The starting design, a 63-residue minibinder, lay along an exposed strand of its target, an electron transfer flavoprotein subunit alpha/FixB family protein from the Asgard group. All structures and changes in binding were computed, not measured.

Target sequence: MKKILVFTQIREEKVEENTLSLLNKLQEVFKDVEITAALFGKQIKEDWIQELGKHGVKKVYAINALELEVYLSRPYVKTMLEIIKETQPMMVIASGMVYGEDLIPRLAVHHGVSCAQRVVDFTLDGEDILFHTPVRDDQAIMITKLKGEIKFATTRTGAFFINENPTGGSPEIASIDVSFEPKDMIVSHVEIKKAERTVNLKDAKVIVAAGRGVGGKDNFQIIRELAELLGGEIGATRACTDVHWIEETYEIGQTGQSVSPDLYIGAGISGAPQHMSGIKAKTIIAINTDEGAPIFNYADYGIVGDMHSILPILKKKLEG

Starting design: MKEKLFKIAKDYIEEDFPDQEILKIKRSPLLIDDDGRPYYEFEFTLDNGDIHIMVMYPENFEN

Predicted complex (target, then binder):
Amino acid sequence: MKKILVFTQIREEKVEENTLSLLNKLQEVFKDVEITAALFGKQIKEDWIQELGKHGVKKVYAINALELEVYLSRPYVKTMLEIIKETQPMMVIASGMVYGEDLIPRLAVHHGVSCAQRVVDFTLDGEDILFHTPVRDDQAIMITKLKGEIKFATTRTGAFFINENPTGGSPEIASIDVSFEPKDMIVSHVEIKKAERTVNLKDAKVIVAAGRGVGGKDNFQIIRELAELLGGEIGATRACTDVHWIEETYEIGQTGQSVSPDLYIGAGISGAPQHMSGIKAKTIIAINTDEGAPIFNYADYGIVGDMHSILPILKKKLEG
Amino acid sequence: MKEKLFKIAKDYIEEDFPDQEILKIKRSPLLIDDDGRPYYEFEFTLDNGDIHIMVMYPENFEN
């Protein structure tokens, strides 16, 4: 019997609702499959296991370990790979919560294949699985057929409904042997430190800065994401802080902080002397729609174009 | 319209999968869904073997 492996997420001491709605959708689409769940933590509760069983899970790999208390990519990937090896599933899938959105693509990379992300529907064409993903702000649908033997996918939160009358029984409880090395935890600590960082521009080795060209407060998200990916800090021009798109503590320049990173990426920044006087970087990358912008006189590498088109592509390439 | 939507679809595939080459392209005629809405399908086969079909409704791209 073919197996589907679901990564389980716990929120507020309960099985997360999007995990349950995903289980319902899988049972609607896939017949003659066994749904197996991976459930990790320091102290796994029986109630969580039984809830999964009610919602159609036949077997739960319940792995109790201190190394799995909080989400850390290396120990979670290591454990999932052992479960995948034992179960040989046709698909490994999770709701696109923060952890599933990071974990599942990493597992796909370990198998040398792609991952279908932010899926809102599945259809079947014979034995082929067709993954449906909204794209271009939901203006279009991309239907993906993955090549690999094991399909890796994440689903969009809110895409599915929970079965309000689940009738599943008690699942089989399984375990696997996993040993963790200190290097598994070192990488995890760096990830935690990045998530808890305060603004410290003076010591930053990488700065991703935005100017007025970012276009609004909400548009700083891509700047934050790229900075986090590179292990750096965000920065901004006075033009951004004066209009309160970002806090004044992020301001670089004559009236802000002076910085000396190894890498400075300036997006939507004209390169006014007041801003540039605060920067002594080993490498400056400039992205601006205006080919005549003074920042290109400072840049080691320049890209003339729209930052909102270019930065997502750059981020995707770095993720890799 | 078809050519406009095809360019948008192709640009998206190239931007979203920059490390892959497009090996094969299939372009549908104008299709009608169950609700009577016209749409196109643009199918892209990538060099890693994955297939992506962009389902595009002209009504979502009209100004």

The binder's fourth strand paired with the target's, joining Ile51, Ile53 and Val55 by backbone hydrogen bonds to target Lys145, Ile143 and Ile141, respectively. Binder Asn48 and Asp50 hydrogen-bonded to target Ser114 at one end, and binder Asn60 and Phe61 met target Gln139 at the other. The first helix rested against target Val135, Arg136 and Met142.

## Position 48

With aspartate in place of loop residue Asn48, predicted affinity fell sharply. The hydrogen bond to target Ser114 gave way to glancing contacts with Ser114 and Lys147. Added negative charge near binder Asp47 and Asp50 may also have unsettled the loop.

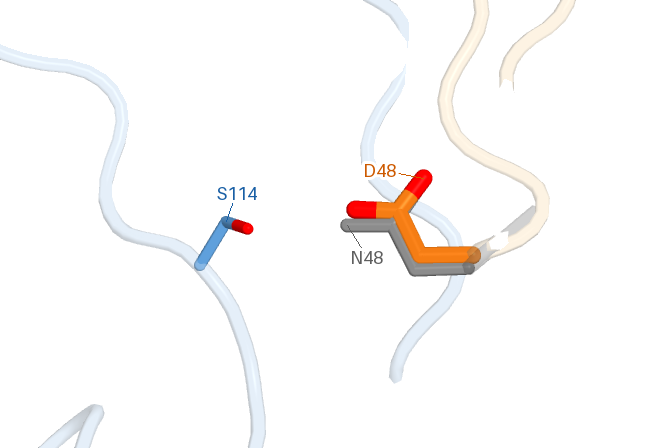
Aspartate in place of Asn48 near target Ser114, with the old side chain gray, the new one orange and target residues blue. Dashes in these pictures mark polar contacts in a single prediction; the text follows the consensus of the predictions, so the two can differ.

## Positions 50 and 51

Glutamate in place of Asp50, with threonine in place of Ile51, was strongly disfavored by the calculation. No reliable pose emerged. Asp50 had hydrogen-bonded to target Ser114 and the Lys147 backbone while touching Leu146, and Ile51 had rested on target Lys145. Either strand swap could have been responsible.

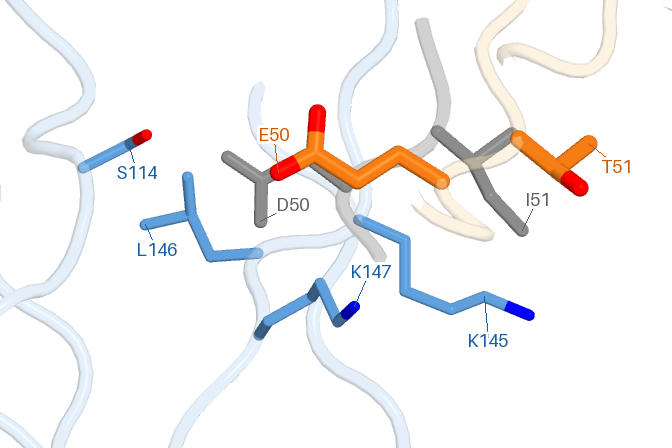
Glutamate and threonine in place of Asp50 and Ile51, with target Ser114, Lys145, Leu146 and Lys147.

## Positions 12 and 60

Arginine in place of Tyr12 and lysine in place of Asn60 together weakened the modelled interaction. Helix residue 12 kept target Val135 but lost Arg136 and Met142, and loop residue 60 lost one hydrogen bond to target Gln139. Repulsion from Arg136 may have contributed.

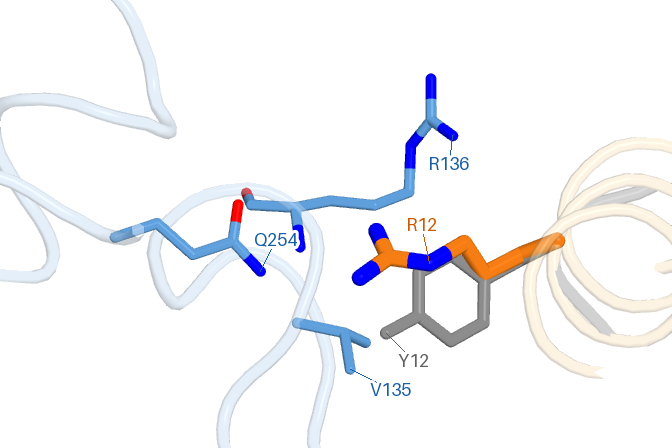
Arginine in place of Tyr12, with the old binder laid onto the new pose, beside target Val135, Arg136 and Gln254.

## Positions 15 and 51

Aspartate in place of Glu15 and valine in place of Ile51 left predicted affinity about level, and neither was kept. Helix residue 15 had no steady contact either way. Valine, branched and nonpolar like isoleucine, preserved both the backbone bond and the packing with target Lys145.

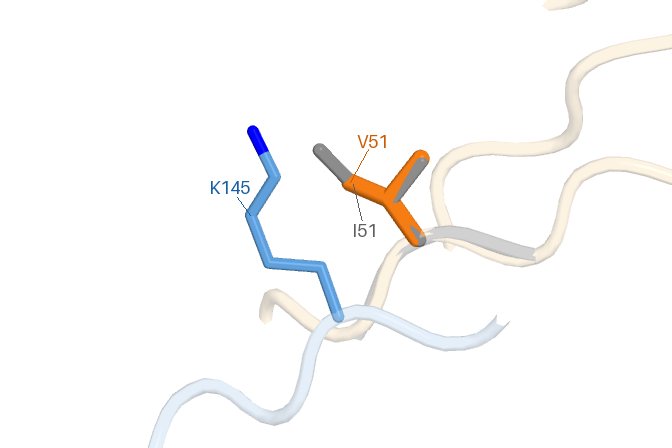
Valine in place of Ile51, beside target Lys145.

## Positions 8 and 51

Valine in place of Ile8, combined with asparagine in place of Ile51, was expected to hurt badly. The variant could not be placed with confidence. Helix residue Ile8 had leaned on target Arg136, and polar asparagine probably suited the strand poorly, but the effects were not separated.

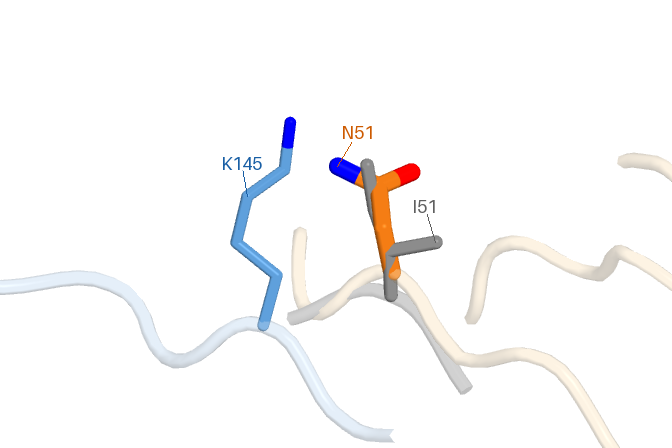
Asparagine in place of Ile51, beside target Lys145.

## Position 61

Methionine in place of Phe61 made the modelled interaction much weaker. This loop residue still lay against target Gln139, although binder Tyr12 lost contact with target Arg136. A rigid ring may steady this end better, but the contacts hardly explained so large a drop.

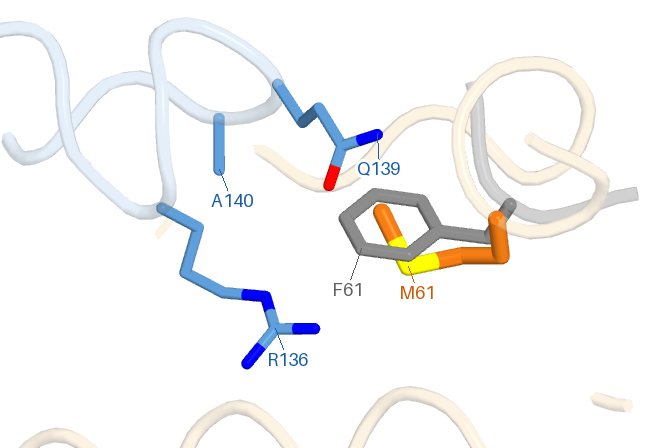
Methionine in place of Phe61, with target Arg136, Gln139 and Ala140.

## Positions 16 and 52

For glutamate in place of Asp16 and asparagine in place of His52, predicted affinity fell steeply. No dependable pose was found. Helix residue Asp16 had only grazed target Met142, whereas strand residue His52 had packed against Met142 and Thr144 and hydrogen-bonded to the latter. Losing that ring was the likelier, though unproven, cause.

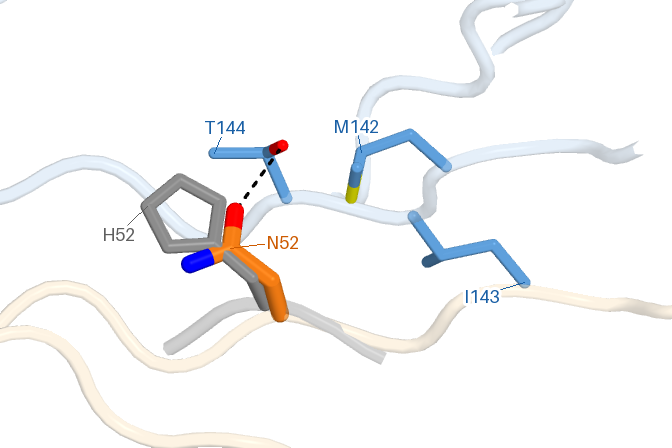
Asparagine in place of His52, with target Met142, Ile143 and Thr144.

## Position 12

Isoleucine in place of Tyr12 was favored by the calculation, and this variant became the working design. It retained target Val135 and Arg136 but not Met142. Binder Ile8, Asn48 and Val55 also lost interactions with target Arg136, Ser114 and Ile141, respectively. Nonpolar packing plausibly suits Val135 and the stem of Arg136, but the contacts did not explain the gain.

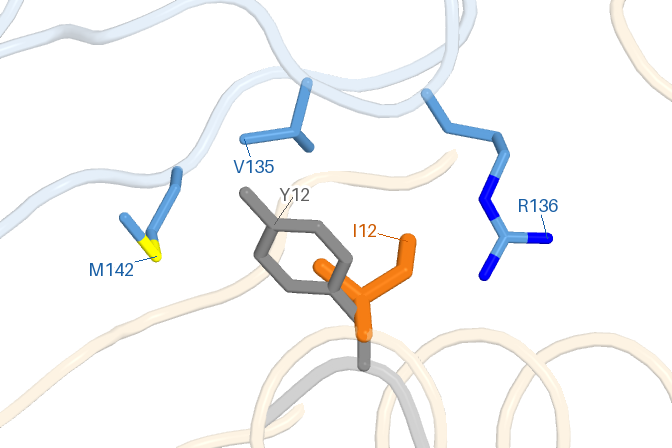
Isoleucine in place of Tyr12, with target Val135, Arg136 and Met142.

## Position 50

Glutamate in place of Asp50, now alone, was expected to hurt severely. Again the pose was uncertain. Because charge was unchanged, the extra methylene probably overshot the spacing that let aspartate bridge target Ser114 and the Lys147 backbone.

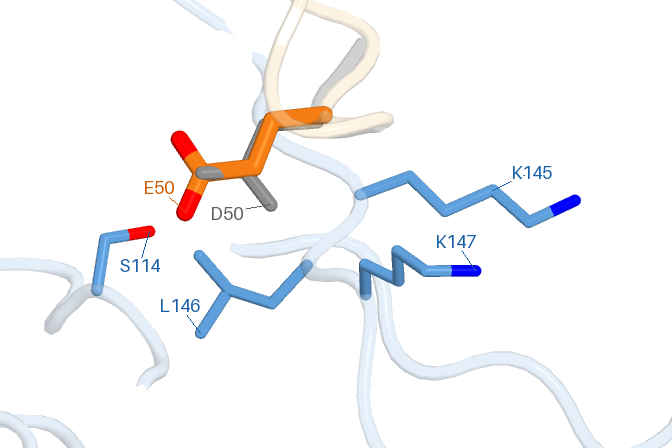
Glutamate in place of Asp50, laid onto the earlier design's pose, with target Ser114, Lys145, Leu146 and Lys147.

## Position 51

Alanine in place of Ile51 sharply lowered predicted affinity. The backbone bond to target Lys145 survived, but the side-chain packing vanished, and binder Met54, Val55 and Met56 each lost a contact. Gains elsewhere, including a salt bridge from binder Asp16 to target Arg118, did not compensate. Alanine was probably too small to cover the lysine's carbon chain.

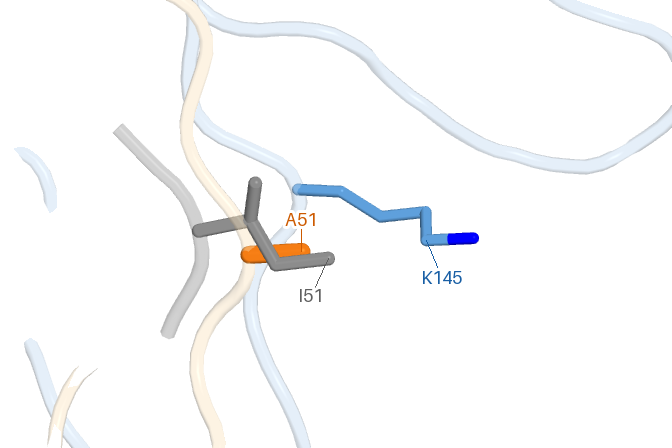
Alanine in place of Ile51, with the old binder laid onto the new pose, beside target Lys145.

## Positions 49 and 55

The calculation heavily disfavored aspartate in place of Gly49 together with tryptophan in place of Val55. It gave no trustworthy pose. Gly49 had skimmed target Lys147, and Val55 had paired with target Ile141 and packed against Ile143. Lost backbone freedom or excess bulk could each have disrupted the strand.

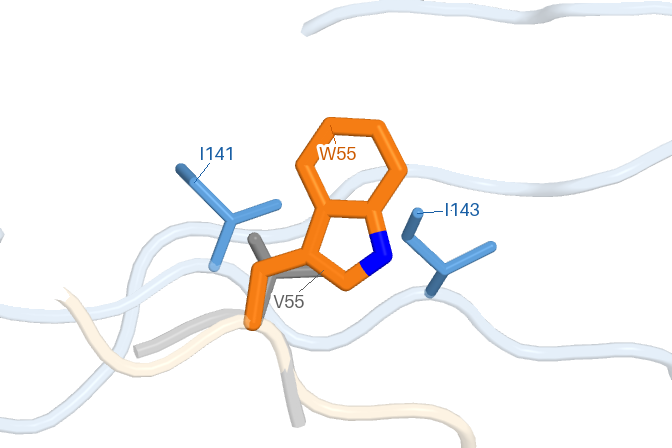
Tryptophan in place of Val55, laid onto the earlier design's pose, with target Ile141 and Ile143.

## Positions 15 and 48

With alanine in place of Glu15 and glutamine in place of Asn48, the modelled interaction was essentially unchanged, and the working design stood. Alanine removed a salt bridge that Glu15 had by then formed with target Arg136, while glutamine restored a hydrogen bond to target Ser114. The effects may have cancelled, or both been small.

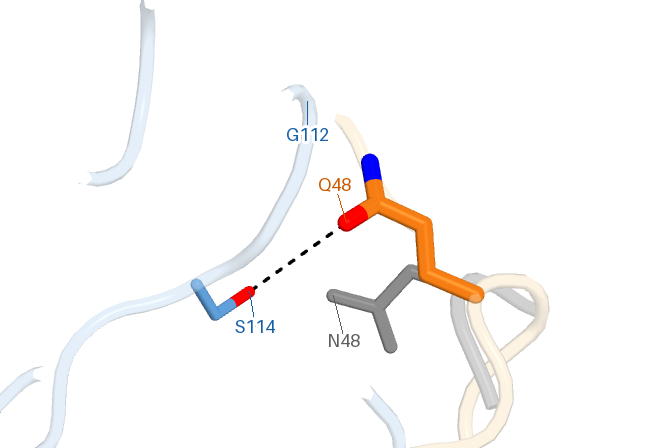
Glutamine in place of Asn48, with target Gly112 and Ser114.

## Positions 12 and 61

Glutamate in place of Ile12 and asparagine in place of Phe61 lowered predicted affinity. Glutamate still touched target Val135 and Arg136 but formed no salt bridge, and asparagine lost target Gln139. Binder Met56 and Asn60 also lost interactions, while Ile8 and Asn48 regained theirs. Either loss of a nonpolar side chain could have mattered.

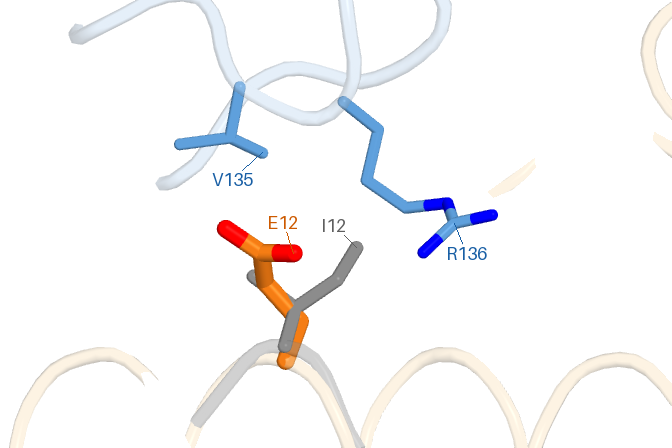
Glutamate in place of Ile12, with target Val135 and Arg136.

## Positions 11 and 54

Glutamine in place of Asp11, with leucine in place of Met54, strengthened the modelled interaction, and both were carried forward. Helix residue 11 still only brushed target Arg136, while strand residue 54 kept target Met142 and lost Val135. Leucine's lower flexibility or glutamine's helix preference might have helped, but no new contact accounted for the gain.

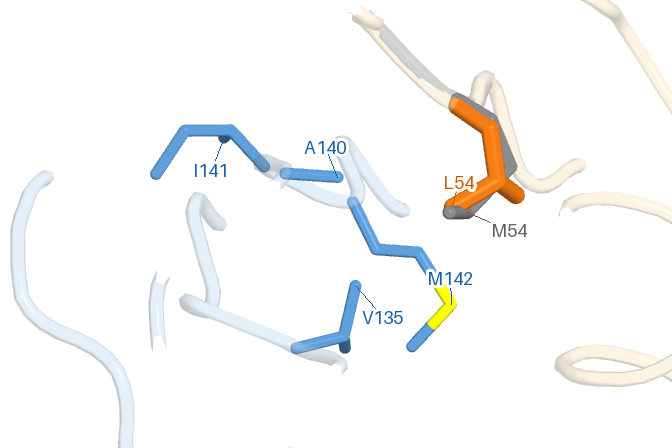
Leucine in place of Met54, with target Val135, Ala140, Ile141 and Met142.

## Position 49

Lysine in place of Gly49 was strongly disfavored by the calculation. It reached target Lys147, and binder Phe44 gained target Met142, but binder Ile51, His52 and Met56 each lost packing. The start of the strand may need glycine's backbone freedom.

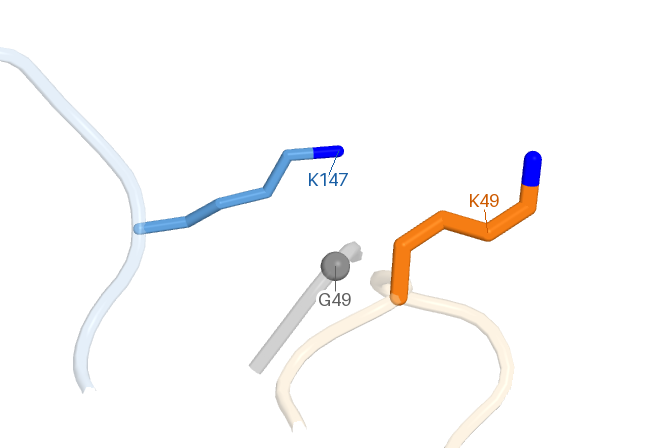
Lysine in place of Gly49, beside target Lys147.

## Positions 51 and 60

Predicted affinity fell far with glutamate in place of Ile51 and histidine in place of Asn60. Glutamate exchanged packing on target Lys145 for a salt bridge, and histidine kept the hydrogen bonds to target Gln139 but not the packing. Binder Met56 also lost target Ala140. Charge pairing seemed a poor substitute for nonpolar cover, although the second swap clouded that reading.

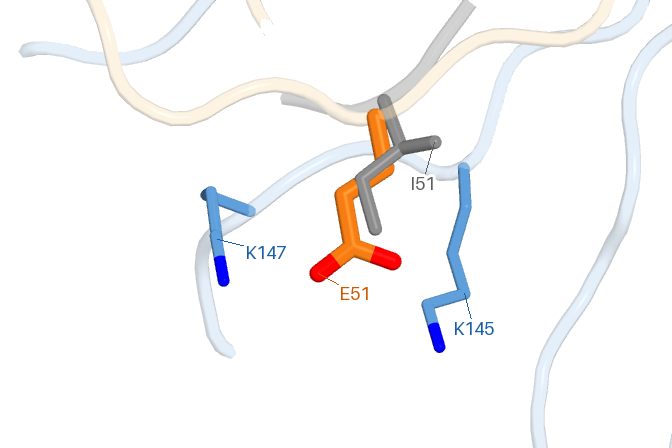
Glutamate in place of Ile51, with target Lys145 and Lys147.

## Positions 12 and 58

Tryptophan in place of Ile12, with isoleucine in place of Pro58, was expected to help, and both entered the working design. The broad ring covered target Val135 and Arg136 and extended to Ala140, while binder Asp16 gained a salt bridge to Arg136. Binder Met56 lost Ala140, and Asn60 lost one hydrogen bond. Loop residue 58 made no steady contact before or after, so tryptophan was the likelier contributor, though it was not tested alone.

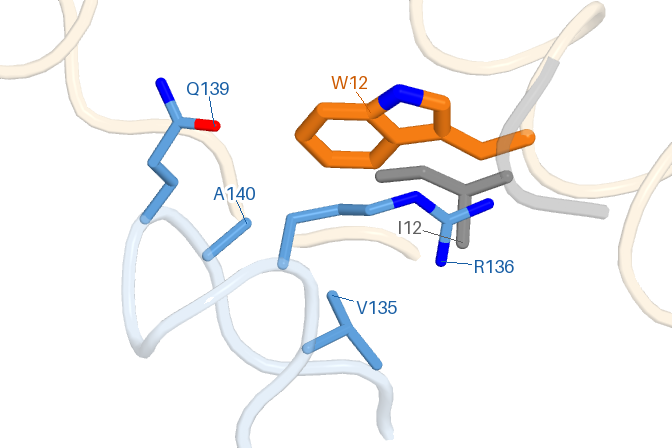
Tryptophan in place of Ile12, with target Val135, Arg136, Gln139 and Ala140.

## The final design

The best design overall carried Gln11, Trp12, Leu54 and Ile58. Its predicted affinity was far above that of the start, and its interface was modelled with confidence.

Final design: MKEKLFKIAKQWIEEDFPDQEILKIKRSPLLIDDDGRPYYEFEFTLDNGDIHILVMYIENFEN

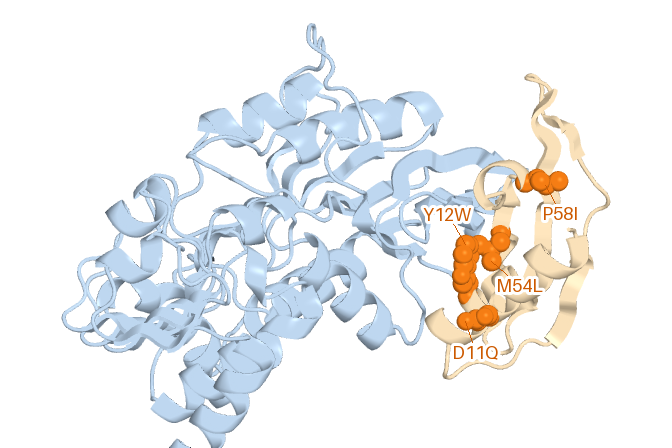
The final complex, with the target pale blue, the binder pale orange and side chains that differ from the start as orange spheres.

The predictions favored a binder strand paired with target Ile141, Ile143 and Lys145. Along it, they preferred glycine at 49, aspartate at 50 and a branched nonpolar residue at 51. His52, Leu54 and Val55 covered target Met142, Thr144 and Ile143, though none was varied alone. The best variants placed a sizeable hydrophobic side chain at helix position 12, over target Val135 and Arg136, with acidic residues nearby in the final design. At the ends, the predictions favored a neutral amide at 48 near target Ser114 and phenylalanine at 61 against target Gln139.

The calculation argued against aspartate at 48, lysine at 49, glutamate at 50, alanine at 51 and methionine at 61. Less certainly, because the swaps came in pairs, it disfavored charge at 12, polar residues at 51, replacement of His52 and bulk at 55.